Nanobody design against an IrrE N-terminal-like domain-containing protein

The target is an IrrE N-terminal-like domain-containing protein from Bacillota, or possibly one domain of it.

Target sequence: MGDDIPKIVNRLIKKHGTNNPFDLCKCLGYTVLFCELPDCTNGFYQYVIRNNIIYINNDRSEREQHIICGHELGHGILHKKTNSIYLDTRTFFKTSTFETEADRFSAELLIREDVKNFEGLCIHRIAKILNVPERFVELKYQ

Starting nanobody, numbered sequentially along the chain rather than by an antibody scheme: DVQLQASGGGSVQAGGSLRLSCVASQNLDDIPFMGWYRQVPGSQRERVALIFPGKIYYAGSVEGRFTISRDNAKNSIYLQMNNLKPEDSAVYYCRALLRGEYWGQGTQVTVSS

All structures here are computed, and the effects on binding are estimates drawn from them that no experiment has tested.

The first variant makes the replacement Arg95→Asn in the binder's CDR3. The starting design has no reliably modeled position on the target, so Arg95 has no assignable partners. The change is predicted to weaken binding and is dropped. The variant cannot be placed reliably either, which leaves no contacts to explain the result.

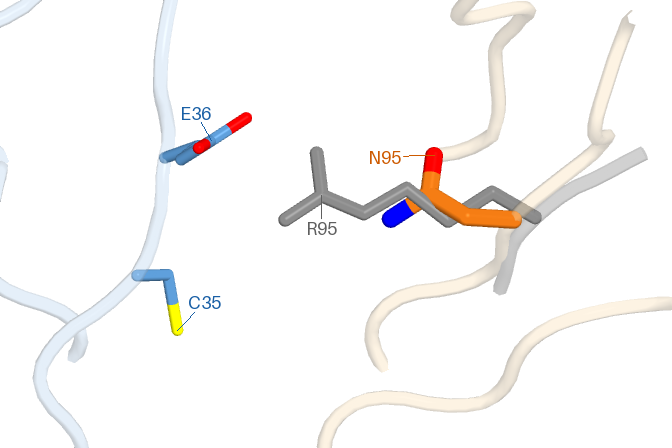
Arg95→Asn near the target's Cys35 and Glu36, with the old side chain in gray, the new one in orange and target residues in blue. Throughout, dashed lines are the polar contacts of just the one model drawn; the discussion ignores those that don't recur across predictions.

The next variant pairs Phe33→Leu in CDR1 with Lys55→Ile in CDR2, again where the old residues have no dependable contacts. Predicted binding stays about the same, and neither replacement is kept. In this model the binder's Leu33 rests against the target's Phe44 and its Ile55 against the target's Leu87, but these nonpolar contacts bring no overall gain.

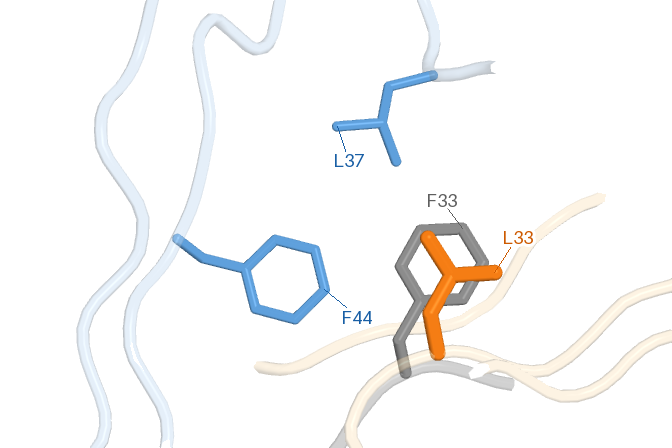
The binder's Phe33→Leu, with the target's Leu37 and Phe44.

Asp30→Met in CDR1 is then tried with Lys55→Arg, exchanging an acid for a nonpolar chain and one base for another. Neither starting residue has a defined partner. The pair is predicted to leave binding essentially unchanged, so the starting design stands. The binder still finds no settled position, and little can be learned about either site.

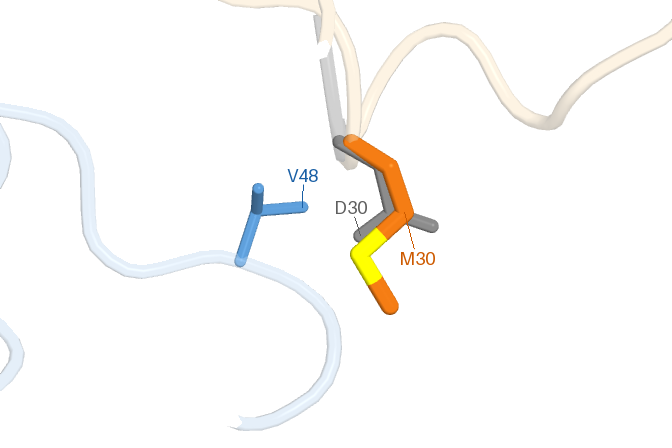
Asp30→Met beside the target's Val48.

Pro53→Met in CDR2 and Arg99→Phe in CDR3 also replace residues with no assignable contacts. Together they are predicted to strengthen binding greatly, and this variant becomes the best design so far. The binder now has a defined position. Its Met53 packs against the target's Phe44, Asn83, Ser84 and Ile85. Its Phe99 lies against the target's Val48, Asn51 and Ile53 and makes backbone hydrogen bonds with Gln46 and Tyr55. Two loops thus grip different parts of a largely nonpolar surface, which plausibly settles the complex, although the credit cannot be divided between the replacements.

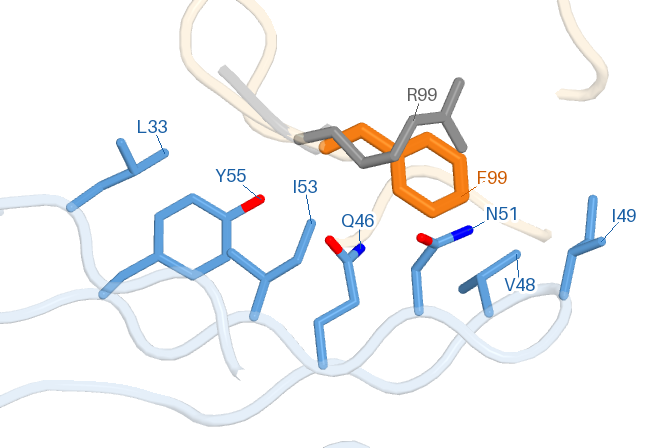
Arg99→Phe among the target's Leu33, Gln46, Val48, Ile49, Asn51, Ile53 and Tyr55.

On this new background, Leu98→His and Gly100→Asn alter CDR3. Leu98 only grazes the target's Gln46, Val48 and Tyr55, while Gly100 makes a backbone hydrogen bond with Tyr55. The computed effect on binding is negligible, and the pair is set aside. His98 gains a hydrogen bond to the target's Gln46, and the binder's Arg95 comes against Glu36. Asn100, however, loses the backbone bond and merely brushes the target's Leu33 and Tyr55. The gains and the loss may cancel.

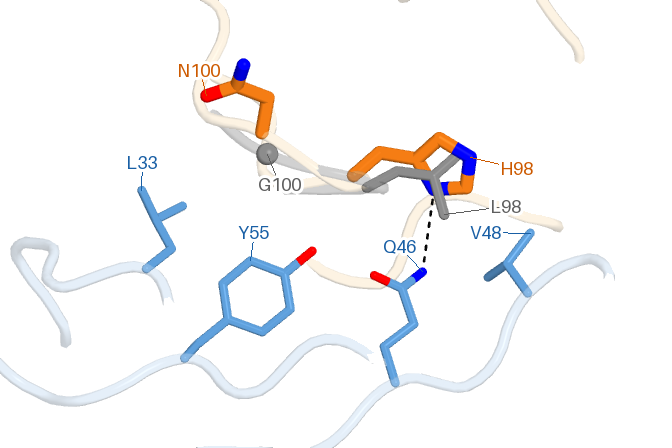
Leu98→His and Gly100→Asn, with the target's Leu33, Gln46, Val48 and Tyr55.

Pro32→Lys in CDR1 and Phe99→Glu introduce two charges. Pro32 sits against the target's Gln46, and Phe99 has the backbone bonds and the packing around Val48 described above. No appreciable change in binding is predicted, and the best design so far is retained. Lys32 still reaches Gln46, whereas Glu99 makes only glancing contacts. Elsewhere the binder's Phe33 meets the target's Phe44, and the backbone of Leu98 bonds to the target's Tyr55. These contacts may compensate, and the result suggests that an aromatic ring at position 99 is dispensable.

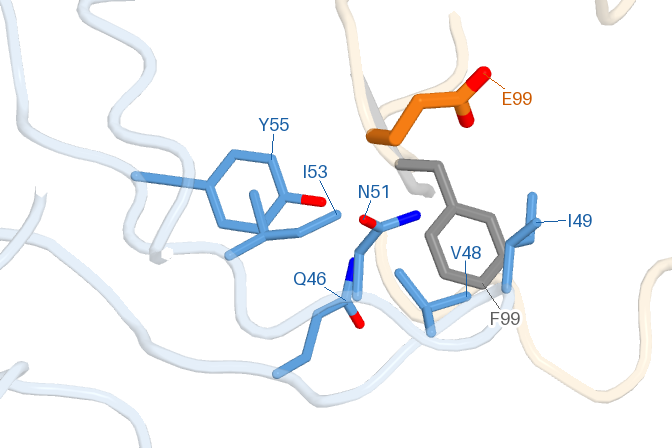
Phe99→Glu, with the target's Gln46, Val48, Ile49, Asn51, Ile53 and Tyr55.

Another variant combines Phe99→Gly with Gly100→Ala. Both old residues make backbone hydrogen bonds with the target's Tyr55, and Phe99 also bonds to Gln46 and covers Val48, Asn51 and Ile53. This combination is predicted to strengthen binding, and both replacements are carried forward. Gly99 keeps the bond to Tyr55, while Ala100 lightly touches the target's Leu33. The binder's Asp30 now makes a backbone hydrogen bond with Gln46 and packs against Val48. Removing the ring may let CDR1 reach the surface that CDR3 had occupied, though neither replacement is tested alone.

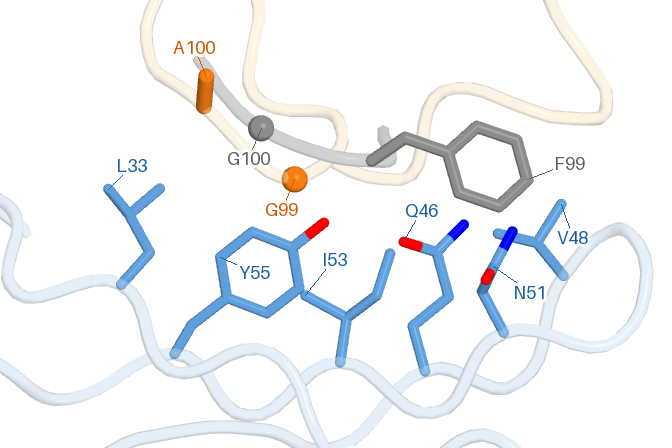
Phe99→Gly and Gly100→Ala, with the target's Leu33, Gln46, Val48, Asn51, Ile53 and Tyr55.

Asp30→Glu and Leu50→Thr follow. Asp30 holds its contacts with the target's Gln46 and Val48, and Leu50 in CDR2 rests on the target's Pro38. The pair is predicted to weaken binding sharply and is discarded. Glu30 retains the backbone bond but loses the packing against Val48, and the smaller, more polar Thr50 scarcely reaches Pro38. The binder's Phe33 moves onto Pro38, apparently without making up the difference. Either loss of packing could be responsible.

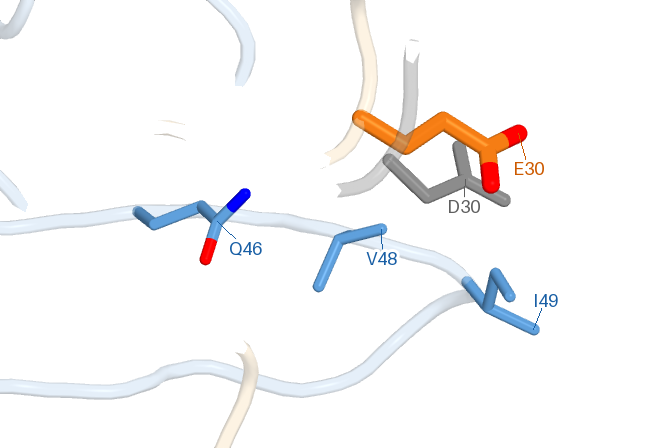
Asp30→Glu near the target's Gln46, Val48 and Ile49.

Phe52→Thr in CDR2 comes with Gly99→Asp. Phe52 lies against the target's Thr41, Phe44 and Ile85, and Gly99 supplies the backbone bond to Tyr55. A large weakening of binding is predicted, so neither is adopted. Thr52 has no persistent contact, and Asp99 loses the bond and only skims the target's Leu33, Ile49 and Ile53. The binder's Asp30 also leaves Gln46 and Val48, while its Phe33 picks up Phe44 and its Tyr57 picks up Pro38 and Cys40. The binder seems to shift after losing holds in two loops. Since glutamate at 99 was tolerated in an earlier background, charge alone is a doubtful explanation.

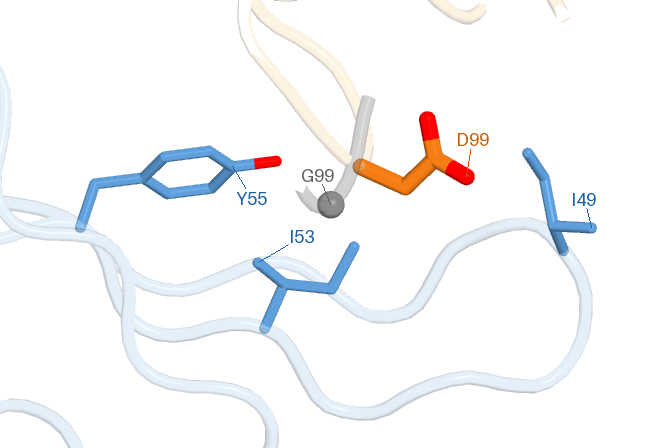
Gly99→Asp, with the target's Ile49, Ile53 and Tyr55.

Asp30→Leu is made on its own, at the residue that bonds to the target's Gln46 and packs against Val48. It is predicted to strengthen binding and joins the best design so far. Leu30 keeps both contacts, so the likely difference lies in their chemistry. Leucine resembles aspartate in shape but offers valine a nonpolar partner, avoiding the cost of partly burying a charge. Methionine here brought no gain, but it was tried with another replacement in a binder that had no settled position.

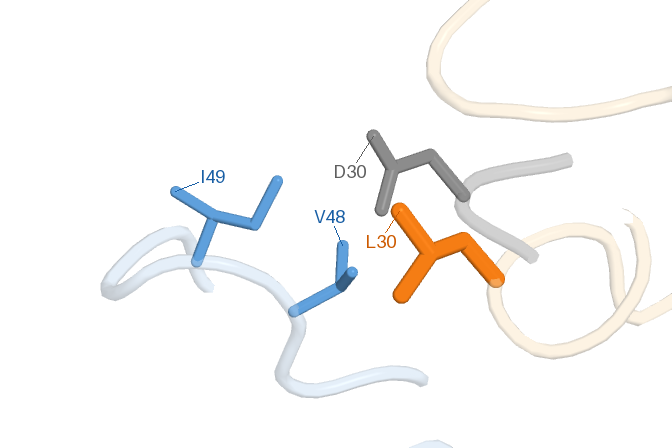
Asp30→Leu beside the target's Val48 and Ile49.

Gly99→Ser is also a single replacement, at a residue whose contact is the backbone bond to the target's Tyr55. The models predict that it weakens binding, and glycine stays. Ser99 preserves the bond and even adds packing against the target's Ile53, so the contacts do not explain the loss. The loop may prefer a backbone conformation that glycine adopts more easily.

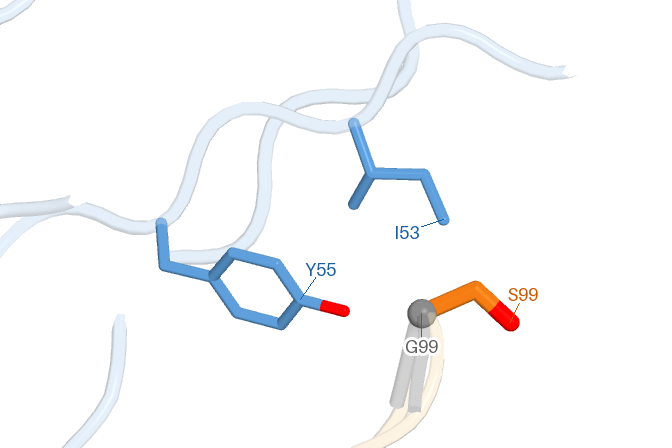
Gly99→Ser next to the target's Ile53 and Tyr55.

Arg95→Tyr and Leu98→Tyr put two aromatic rings into CDR3. In the best design so far, Arg95 packs against the target's Glu36, forms a salt bridge with it and hydrogen bonds to its backbone. Leu98 has only light contact with Gln46, Val48 and Tyr55. This variant is predicted to weaken binding substantially and is not kept. Tyr95 just grazes the target's Cys35, and the binder's Arg47 loses its packing against Pro38. Tyr98 does reach Val48, and the binder's Phe52 and Tyr57 gain contacts around Pro38. Losing the charge pairing with Glu36 is the likeliest cause, consistent with the earlier result for asparagine at 95, although Tyr98 may contribute.

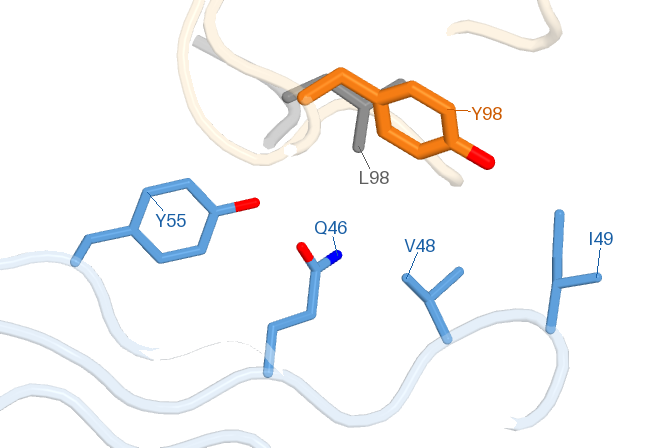
Leu98→Tyr, with the target's Gln46, Val48, Ile49 and Tyr55.

Leu97→Tyr is combined with Leu98→Arg. Leu97 packs against the ring of the target's Tyr55, while its neighbor remains in marginal contact. Binding is predicted to weaken severely, and both leucines stay. The binder can no longer be placed reliably. A larger ring at 97 may not fit, or arginine may sit poorly near the target's Val48, but no contacts are available to decide.

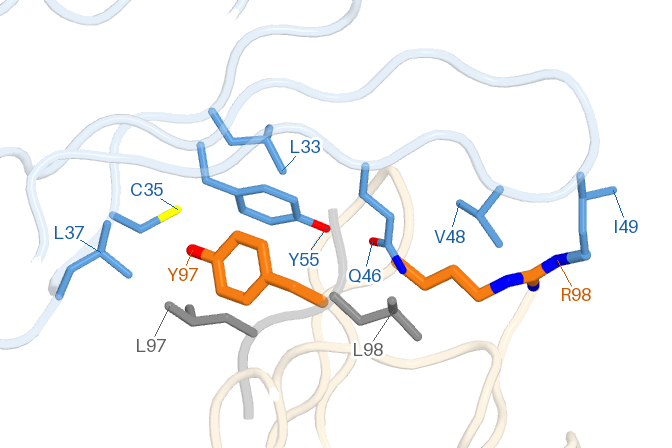
Leu97→Tyr and Leu98→Arg, with the target's Leu33, Cys35, Leu37, Gln46, Val48, Ile49 and Tyr55.

Pro32→Gly and Leu97→His change CDR1 and CDR3 together. Pro32 now rests against the target's Phe44 and Gln46, and Leu97 against Tyr55. The pair is predicted to weaken binding markedly and is rejected. Again the model gives no dependable complex. Glycine could loosen a loop that proline held rigid, and histidine is a more polar partner for the tyrosine ring than leucine is.

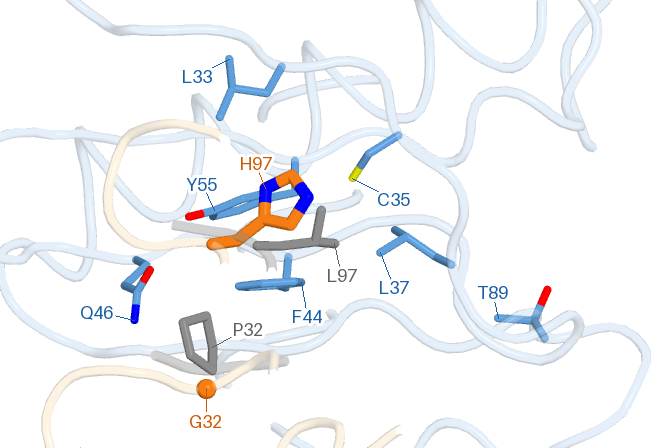
Leu97→His and Pro32→Gly, with the target's Leu33, Cys35, Leu37, Phe44, Gln46, Tyr55 and Thr89.

Leu50→Phe and Leu97→Lys replace the leucines that contact the target's Pro38 and Tyr55, respectively. A steep weakening of binding is predicted, and the best design so far is unchanged. This variant also lacks a settled position. Phenylalanine may crowd Pro38, and lysine would bring a charge into a nonpolar contact, but their effects cannot be separated.

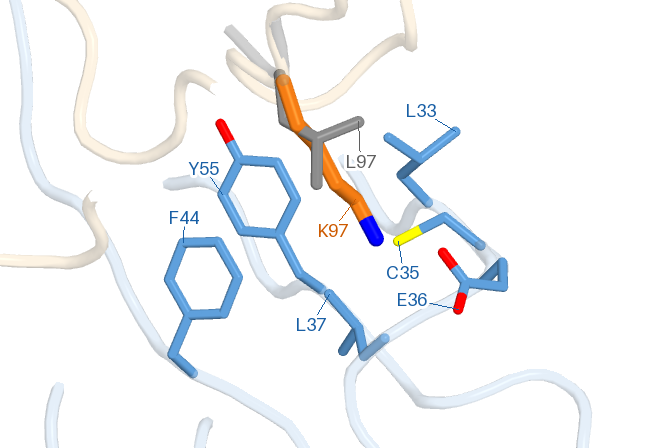
Leu97→Lys, with the variant laid onto the earlier design's pose, near the target's Leu33, Cys35, Glu36, Leu37, Phe44 and Tyr55.

Pro32→Met with Leu97→Ala keeps both sites nonpolar while changing their size. As before, Pro32 touches the target's Phe44 and Gln46, and Leu97 touches Tyr55. These replacements are predicted to weaken binding greatly and are left out. Met32 preserves proline's contacts, but Ala97 hardly reaches the target's Leu33 and Tyr55. The binder's Phe33 moves onto Tyr55 and its Phe52 and Tyr57 onto Pro38, while Arg47 and Arg95 lose their packing against Pro38 and Glu36, respectively. Alanine probably leaves a gap that shifts the interface, though losing proline's rigidity could also matter.

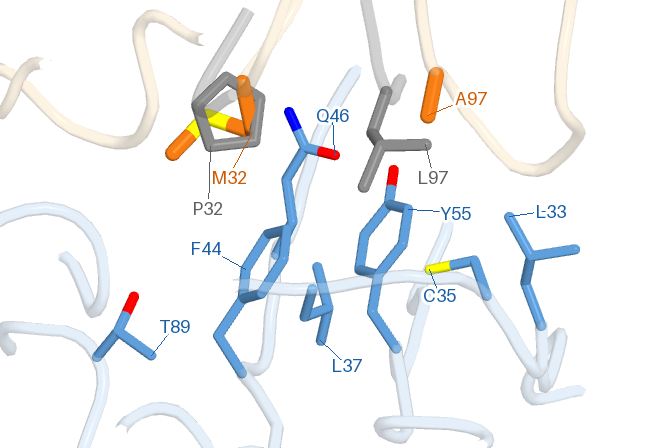
Pro32→Met and Leu97→Ala, with the target's Leu33, Cys35, Leu37, Phe44, Gln46, Tyr55 and Thr89.

The best design overall differs from the start by Asp30→Leu, Pro53→Met, Arg99→Gly and Gly100→Ala. It has a confidently modeled interface and is predicted to bind far more strongly than the starting nanobody.

Final sequence: DVQLQASGGGSVQAGGSLRLSCVASQNLDLIPFMGWYRQVPGSQRERVALIFMGKIYYAGSVEGRFTISRDNAKNSIYLQMNNLKPEDSAVYYCRALLGAEYWGQGTQVTVSS

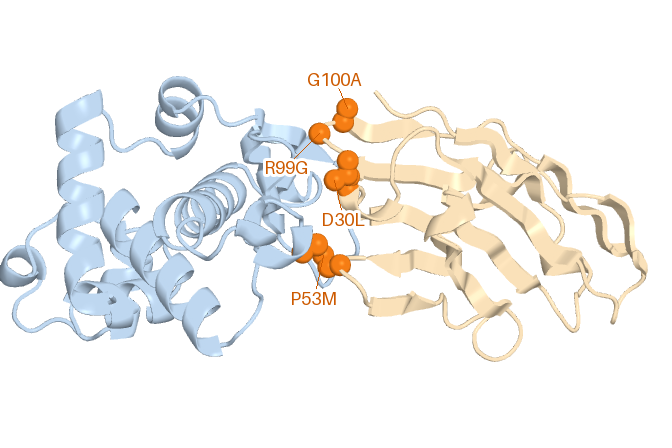
The whole final complex, with the target in pale blue, the binder in pale orange and the side chains that differ from the start as orange spheres.

The predictions favor a binder that covers the target's strand residues Phe44, Gln46, Val48 and Tyr55 with well-fitted, mostly nonpolar groups. Leucine at binder position 30 suits Val48 better than aspartate does and keeps a backbone bond with Gln46. Pro32, Phe52 and Met53 gather around the target's Phe44, with Phe52 also reaching Thr41 and Met53 reaching Phe92. The target's Tyr55 takes packing from Leu97 and a backbone bond from Gly99. On the target's neighboring loop, Leu37 and Pro38 meet the binder's Phe33 and Leu50, respectively. Glu36 calls for positive and polar partners, supplied by salt bridges from Arg95 and framework Arg47 and a hydrogen bond from framework Tyr37.

The models argue against removing the arginine at 95, returning to an acid at 30, or exchanging Gly99 for even a small serine. They also favor keeping Leu50, Phe52 and especially Leu97, where larger, smaller, polar and charged substitutes all accompany large predicted losses. Those three positions were changed only alongside others, so their individual importance remains an inference.